Residue replacements in a nanobody against a Gemmatimonadota ribosomal protein domain

The target is a ribosomal protein eL8/eL30/eS12/Gadd45 domain-containing protein from Gemmatimonadota.

Target sequence: MIGMDAAQQRKLVGLIGLGVRGRGAIIGVQQVREAARRGKLHLAIAAPDASSNSLEKVLPLLHARGITVVAGPSAVELGSAAGREATAVIGIVDKGLAKGIRALSLGPMPDTRRDGEELG

Starting nanobody, numbered sequentially along the chain: QVQLVESGGGVVQAGGSLRLSCAASGSNVSILVMAWYRQAPGNVRRLVAAIWLRANYTNYEDSVRGRFTISRDNAENTVSLQMNSLKPEDTAIYYCNVIYRRKGSTSRLSSWGQGTQVTVSS

Modelled complex:
């Protein structure tokens, strides 16, 4: 789900942090792949600037399993949200948290458009 | 920062085809994801198709799978949406969206096109 504004991205980062602390989130390509194969994931957040190798290992598998993938912040910011170094993907195993994240990504777009709007 | 040029909308009969195009340009930027969204009257803007440029990976909304194809044109940072077997429920304003960053930065930025109307008559 691309197109989140800056406020939506900040809320996403906050929800990821809560998920990690509450053990509702899985961090990293290998762990996310394993959770997806076991049917534990309700949603995933992938960093658009992650390496092609990392994204290619995870995105097709998530899609084949019907798992929604949200375009997250940068890999550095995604890692920071989880208290880690740069991270390509985080998987959400808590159903309520996944619902909250989906609601952010489906919010209406403002009519006014600004090229290069910061999403920090 | 990033400028988007959209083209290709219009009116067609059900069963017909249209091809939308979106060219993204900007100095000192890396384009990461390009996508098409659509918004029917009274509804929220919803994802139709996306291409993840660093993964060479595409994904589609279920209702368009097999009928629509998003592809990267030879001119880099230009994507097209080929829309075949169009149905009246495909009627919407279609928007191009791009996720990008400035080179040397970790910021994630986005831009939207102005939208182009697609109308499919019975």
């Amino acid at each position: 789900m691309i197109g989140m504004d800056a406020a939506q991205q900040r809320k996403l980062v906050g929800l990821i942090g809560l998920g990690v602390r509450g053990r509702g989130a899985i961090i990293g390509v290998q762990q996310v792949r394993e959770a997806a194969r076991r049917g534990k994931l309700h949603l995933a957040i992938a960093a658009p600037d992650a390496s092609s190798n990392s994204l290619e290992k995870v995105l097709p598998l998530l899609h084949a399993r019907g798992i929604t993938v949200v375009a997250g912040p940068s890999a550095v910011e995604l890692g920071s949200a989880a208290g880690r170094e740069a991270t390509a993907v985080i998987g959400i195993v808590d159903k309520g948290l996944a619902k909250g994240i989906r609601a952010l990504s489906l919010g209406p777009m403002p009519d006014t458009r600004r090229d290069g709007e910061e999403l920090g | 920062q990033v400028q988007l040029v959209e083209s290709g909308g219009g009116v067609v009969q059900a069963g017909g085809s249209l091809r939308l195009s979106c060219a993204a340009s900007g100095s000192n930027v890396s384009i990461l994801v390009m996508a098409w969204y659509r918004q029917a009257p009274g509804n929220v803007r919803r994802l139709v198709a996306a291409i993840w440029l660093r993964a060479n990976y595409t994904n589609y909304e279920d209702s368009v799978r097999g009928r629509f194809t998003i592809s990267r044109d030879n001119a880099e940072n230009t994507v097209s949406l080929q829309m075949n077997s169009l149905k009246p429920e495909d009627t919407a304003i279609y928007y191009c969206n791009v996720i990008y960053r400035r080179k040397g930065s970790t910021s994630r930025l986005s831009s939207w096109g102005q939208g182009t109307q697609v109308t499919v008559s019975s």

The structures are all computed, and every effect on binding is a prediction drawn from them, not a measurement.

When S110Q is applied in the first round, the hold on the target should strengthen. The serine in CDR3 only grazes the target's tail, around R114 to L119. Glutamine lies against target G3 and hydrogen-bonds to the backbone of M4, while its own main chain pairs with G116. The longer polar side chain probably helps by reaching exposed backbone at the target's N-terminus. Binder R54 also gains hydrogen bonds, though R101 loses its salt bridge to target D49. This variant becomes the current lead.

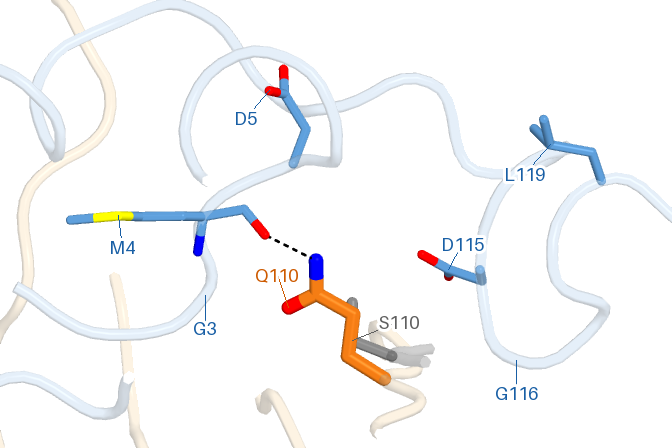
S110Q near target G3, M4 and G116, with the old side chain gray, the new one orange and target residues blue. Only one of the repeated predictions is pictured each time, with dashes for its possible hydrogen bonds; the discussion ignores those that don't recur across predictions.

Per the model, A50L/A55V in CDR2 probably impairs recognition severely. Leucine makes fuller contact with target I2 than alanine did, and valine keeps target L55 and E56 while trading L59 for S52. Their neighbors suffer: binder W52 loses target V69, and R54 loses its hydrogen bonds to P48 and S52. Added bulk may be crowding the loop, though either replacement could be responsible. Neither is kept.

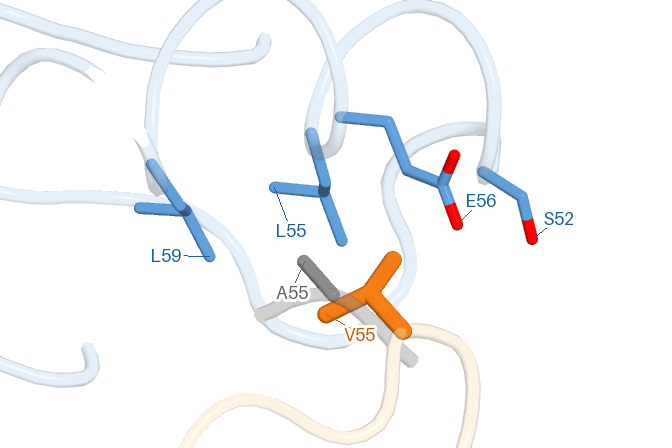
A55V beside target S52, L55, E56 and L59.

For binding, the Y57F/L109E variant is predicted to be an improvement. In CDR2, phenylalanine gives up the tyrosine's hydrogen bonds to the backbone of target I67 and V69, and settles against L59, P60 and H63, a helical surface that plausibly suits a nonpolar ring. In CDR3, glutamate drops the leucine's contacts with target G116 and E118. Binder L47 also reaches target I2. The credit cannot be divided, and both replacements pass into the current lead.

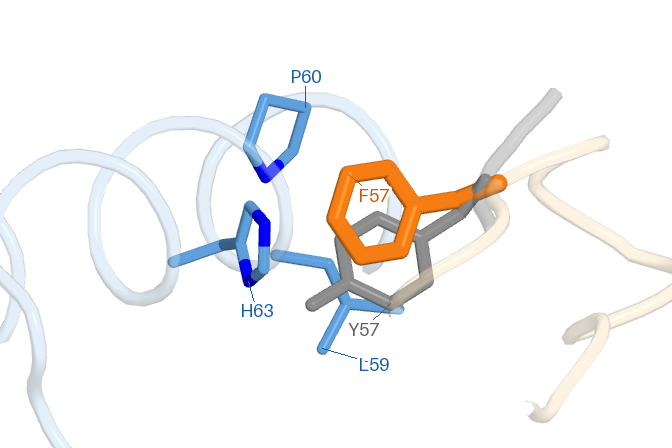
Y57F at target L59, P60 and H63, with the old binder laid onto the new pose.

The computed verdict on F57M is a large loss. Methionine touches the same target residues, L59, P60 and H63, but a flexible chain presumably supports this patch less well than a flat ring. Binder W52 also loses target L55, and R65 and R108 each lose a hydrogen bond. Phenylalanine stays.

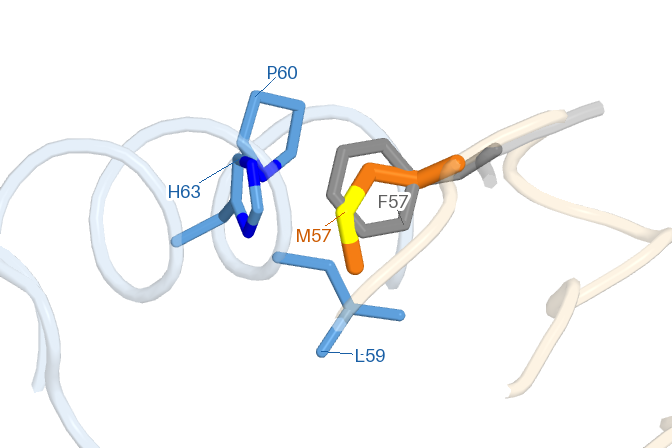
F57M against target L59, P60 and H63.

The F57W variant is expected to bind about as tightly as the current lead. The indole covers the same stretch of target helix, although binder R65 no longer hydrogen-bonds to target H63. There seems to be room for a larger aromatic but no reward for it, so the lead is unchanged.

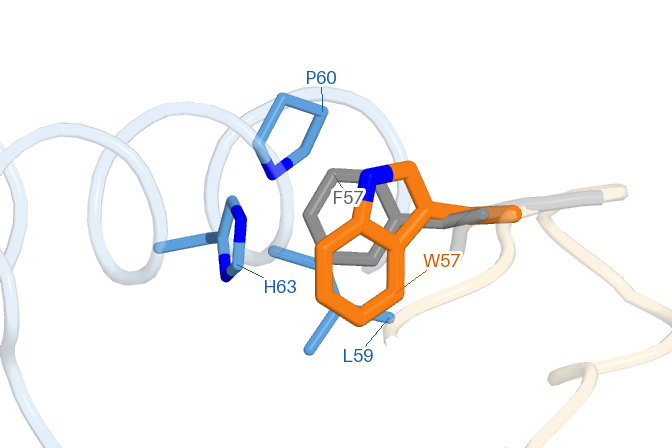
F57W against target L59, P60 and H63.

With F57Y/R108L applied, predicted binding should remain much as it is. Tyrosine retains target L59 and H63 but not P60. In CDR3, R108 had hydrogen-bonded to the backbone of target I2, M4 and A71. Leucine cannot do that, and lies instead against P48, D49, P73 and S74 as the nanobody repositions. New nonpolar contact may offset the lost bonds, but the pair is not adopted.

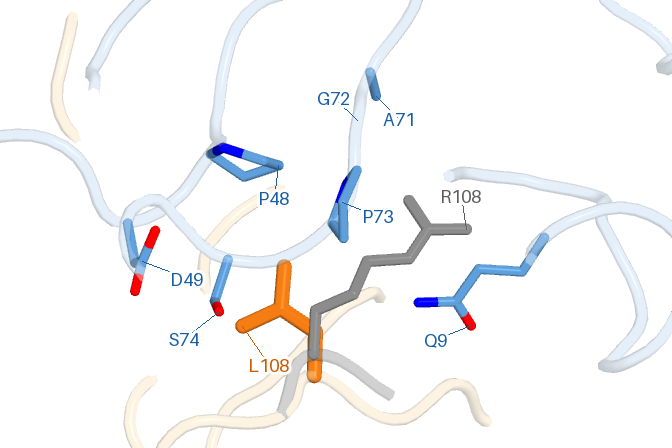
R108L among target Q9, P48, D49, P73 and S74.

In the model, Y100R probably weakens recognition. Neither side chain at this CDR3 position holds a steady contact with the target, so direct contacts do not explain the result. Binder R108 loses its bond to the target I2 backbone and W112 loses G3 and M109, which hints at an indirect effect on the loop. Tyrosine is retained.

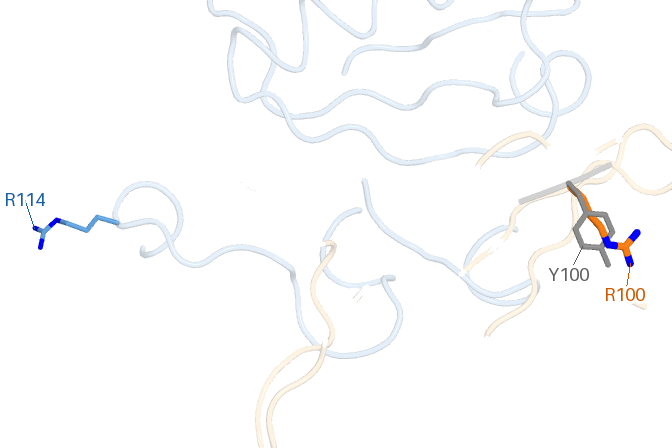
Y100R with target R114.

Binding is predicted to be impaired in the R102Y/E109Y variant. Position 102 of CDR3 stays clear of the target, while the new Y109 touches target G116, E117 and E118, which the glutamate left alone. Meanwhile binder L47, W52 and I99 lose target I2, L55 and P48, respectively. Contact with the polar tail looks like poor compensation for these hydrophobic contacts, and the pair is set aside.

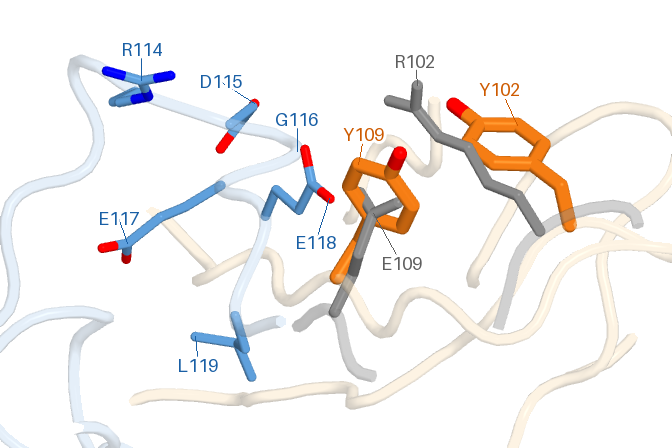
E109Y and R102Y with the target segment from R114 to L119.

For Y100F/R102G, the modeled verdict is neutral. Neither CDR3 position engages the target steadily before or after, and the only loss is binder Y37 resting against target I2. The tyrosine hydroxyl and the arginine side chain appear dispensable together. With nothing gained, the current lead stands.

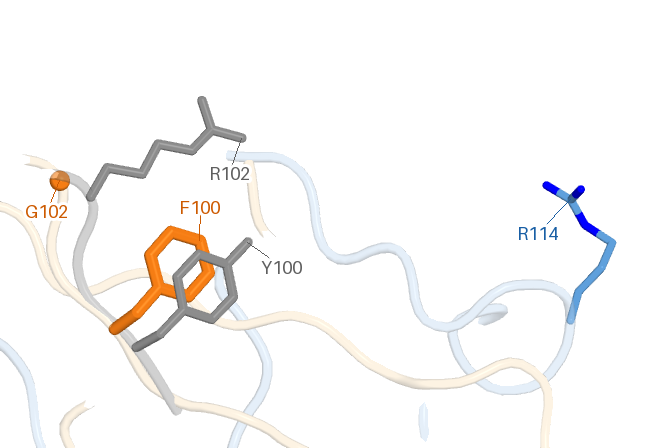
Y100F and R102G with target R114.

The F57L variant is predicted to bind far less tightly than the current lead. Leucine keeps target L59 and P60 but exchanges H63 for E56. Binder N59 picks up target T68 and V69, while binder L32, L47 and T106 lose contacts. Since methionine also fares badly and the aromatics are tolerated, position 57 seems to need a ring, not just hydrophobicity. F57 remains.

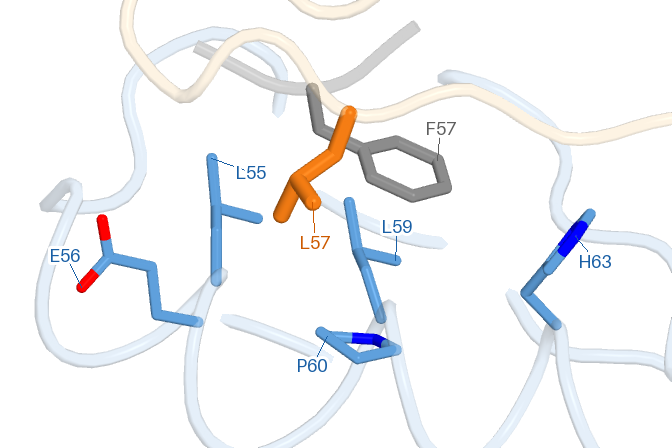
F57L near target E56, L59, P60 and H63.

Once A35L is introduced, the modeled interaction should weaken sharply. This CDR1 alanine only brushes target I2, yet leucine makes no lasting contact at all. The nanobody shifts, binder V33 and Y37 lose I2, and Y37 loses its bond to the target G3 backbone. The small residue probably leaves the space that I2 needs, and it is kept.

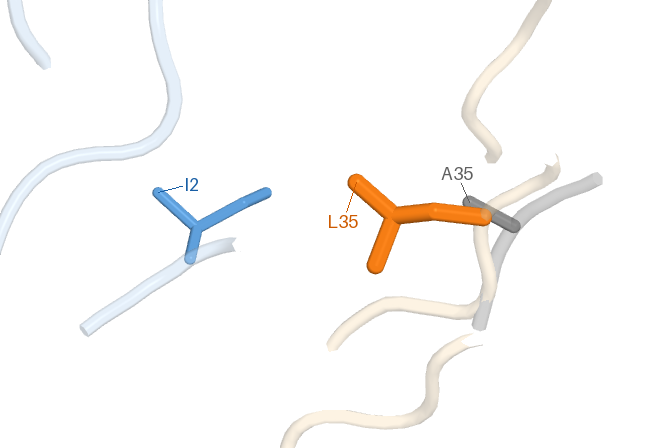
A35L next to target I2.

According to the model, L32P probably does major damage to recognition. The CDR1 leucine spans target P48 and D49, whereas proline reaches only P48. Binder V33 gains P48, but L47 loses target I2. Proline covers less surface and restricts the backbone, and either effect could matter here. The lead keeps its leucine.

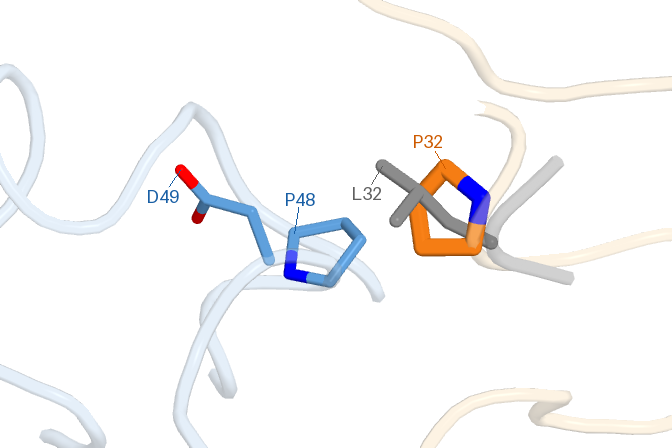
L32P beside target P48 and D49.

In predicted binding, the V33I/R101Q variant is improved. In CDR1, valine touched only target I2, and isoleucine's extra carbon extends the contact to P48. In CDR3, glutamine replaces the salt bridge to target D49 with a neutral hydrogen bond, so a charge is apparently not essential. Binder A50 and W52 also close onto target I2. A snugger hydrophobic cluster is a plausible cause, although neither replacement is isolated. Both join the current lead.

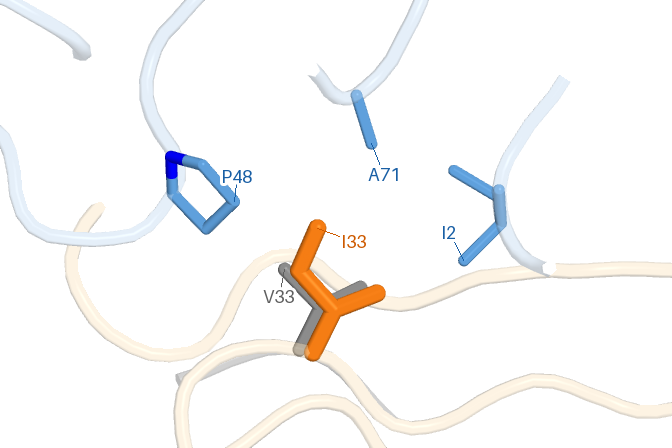
V33I with target I2, P48 and A71.

The computed verdict on I99K is a loss. The CDR3 isoleucine touches both target I2 and P48, but lysine leaves them for A71. The binder moves, and its I33, Y37 and L47 all lose their contacts with I2. A charged side chain is probably unwelcome in this nonpolar cluster, so I99 stays.

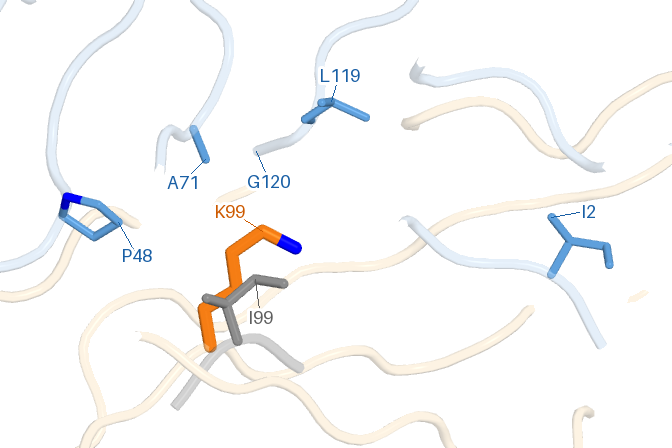
I99K near target I2, P48 and A71.

The L32Y/N97R variant is expected to bind less tightly than the current lead. Tyrosine preserves the leucine's contacts with target P48 and D49. In CDR3, arginine bonds to the target I2 backbone and lies against G3, where asparagine was only marginally involved. However, the binding orientation changes, binder A50 and W52 lose I2, and Q110 loses its bond to target M4. The arginine may displace the target's N-terminus, though tyrosine could share the blame. Neither is carried forward.

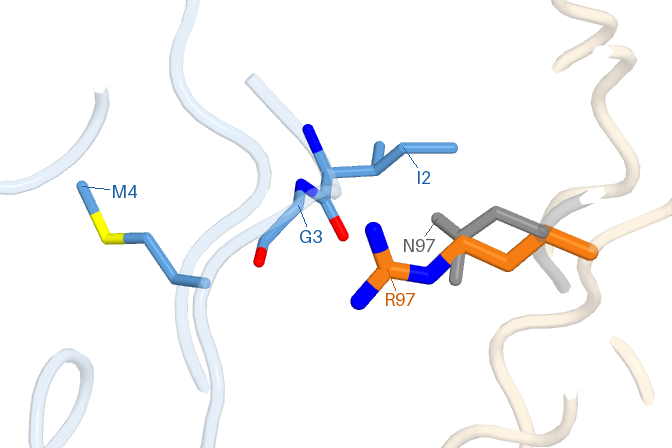
N97R beside target I2, G3 and M4.

When I33D/R54I is applied, predicted binding should fall steeply. The model cannot place the nanobody reliably, so only the old contacts are informative. Binder I33 lay against target I2 and P48, an unfavorable setting for a carboxylate. R54 in CDR2 hydrogen-bonded to the backbone of target D49 and A50, which an isoleucine side chain cannot do. Either change might be enough, and both are discarded.

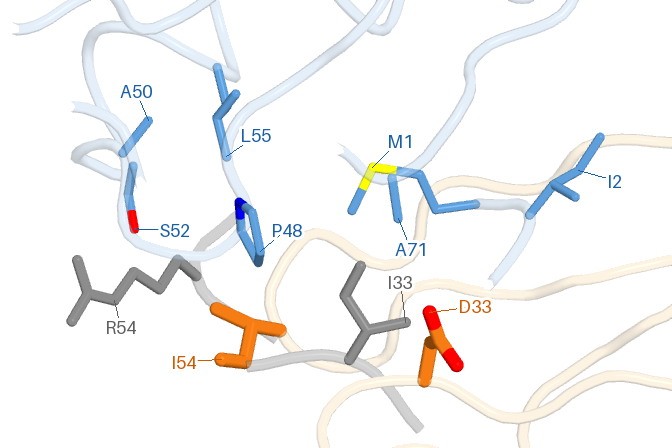
R54I and I33D with target I2, P48, A50 and S52.

Per the model, I33F/Q110Y probably impairs recognition badly. Phenylalanine abandons target I2 and P48 for A71, and tyrosine swaps the glutamine's hold on target G3 and M4 for contact with D5. The nanobody sits differently, with its A50 and W52 off target I2 and W52 off L55. The rings may be too bulky for the fit around the N-terminus, though their effects cannot be separated. The lead is unchanged.

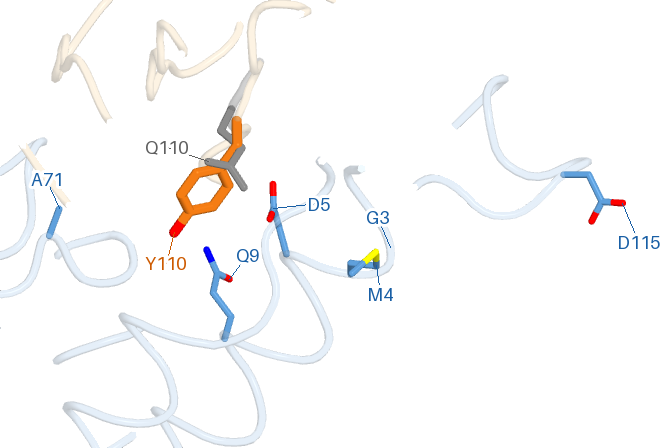
Q110Y near target G3, M4 and D5.

Binding of the R54P/I99P variant is predicted to be greatly impaired, and no trustworthy arrangement of the complex emerges. Proline cannot reproduce the bonds from binder R54 to the backbone of target D49 and A50, and it is a poor stand-in for I99 against target I2 and P48. The prolines may also distort CDR2 and CDR3. Neither is kept.

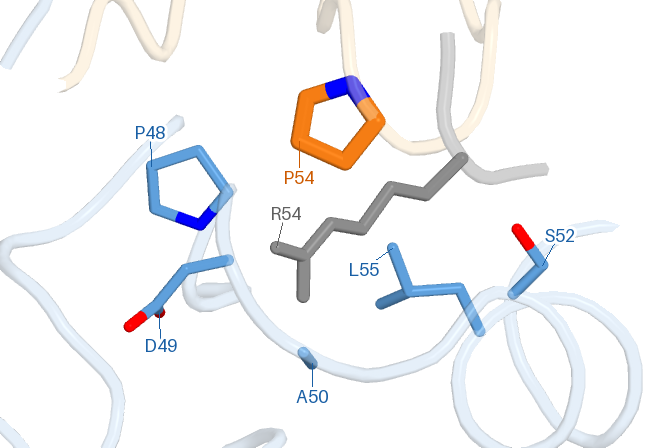
R54P near target P48, D49, A50 and S52.

The best design overall is therefore the current lead, carrying V33I/Y57F/R101Q/L109E/S110Q. It is predicted to bind far better than the starting nanobody, and its interface is modeled with confidence.

Final sequence: QVQLVESGGGVVQAGGSLRLSCAASGSNVSILIMAWYRQAPGNVRRLVAAIWLRANFTNYEDSVRGRFTISRDNAENTVSLQMNSLKPEDTAIYYCNVIYQRKGSTSREQSWGQGTQVTVSS

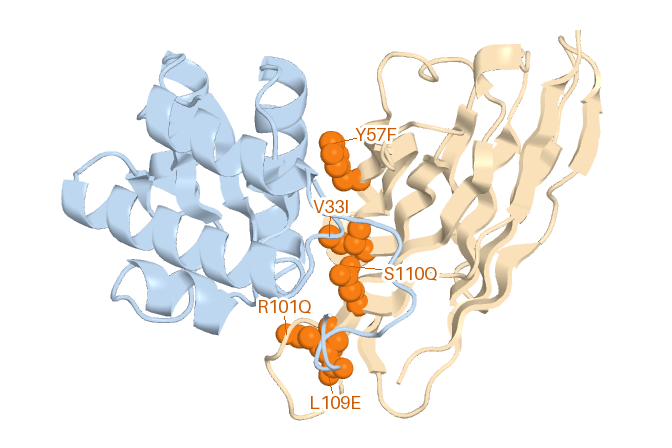
The whole final complex, with the target pale blue, the binder pale orange and side chains that differ from the start as orange spheres.

The predictions favor a close hydrophobic fit around target I2 and P48. Binder I33, L47, A50, W52 and I99 surround I2, while L32, I33, W52 and I99 cover P48. Medium-sized aliphatic side chains suit positions 32, 33 and 99, and alanine suits 35. W52, never replaced, links this cluster to target L55, L59, V69 and A71. Position 57 favors an aromatic ring against target L59, P60 and H63, with phenylalanine and tryptophan about equal.

Around that core, the models favor hydrogen bonds to exposed target backbone: binder Y37 to I2 and G3, Q110 to M4, and R54 to D49 and A50. Glutamine at 110 is the one gain shown by a single replacement. Binder Q101 serves target D49 without a charge, and R108 adds backbone bonds but appears replaceable, at least alongside F57Y.

The predictions argue against leucine or methionine at 57, leucine at 35, proline at 32, lysine at 99 and arginine at 100. On the weaker evidence of paired replacements, they also discourage enlarging 50 and 55, putting a charge or ring at 33, removing R54, and chasing the target's C-terminal tail. Across these designs, a new contact is seldom predicted to pay if it loosens the fit around target I2.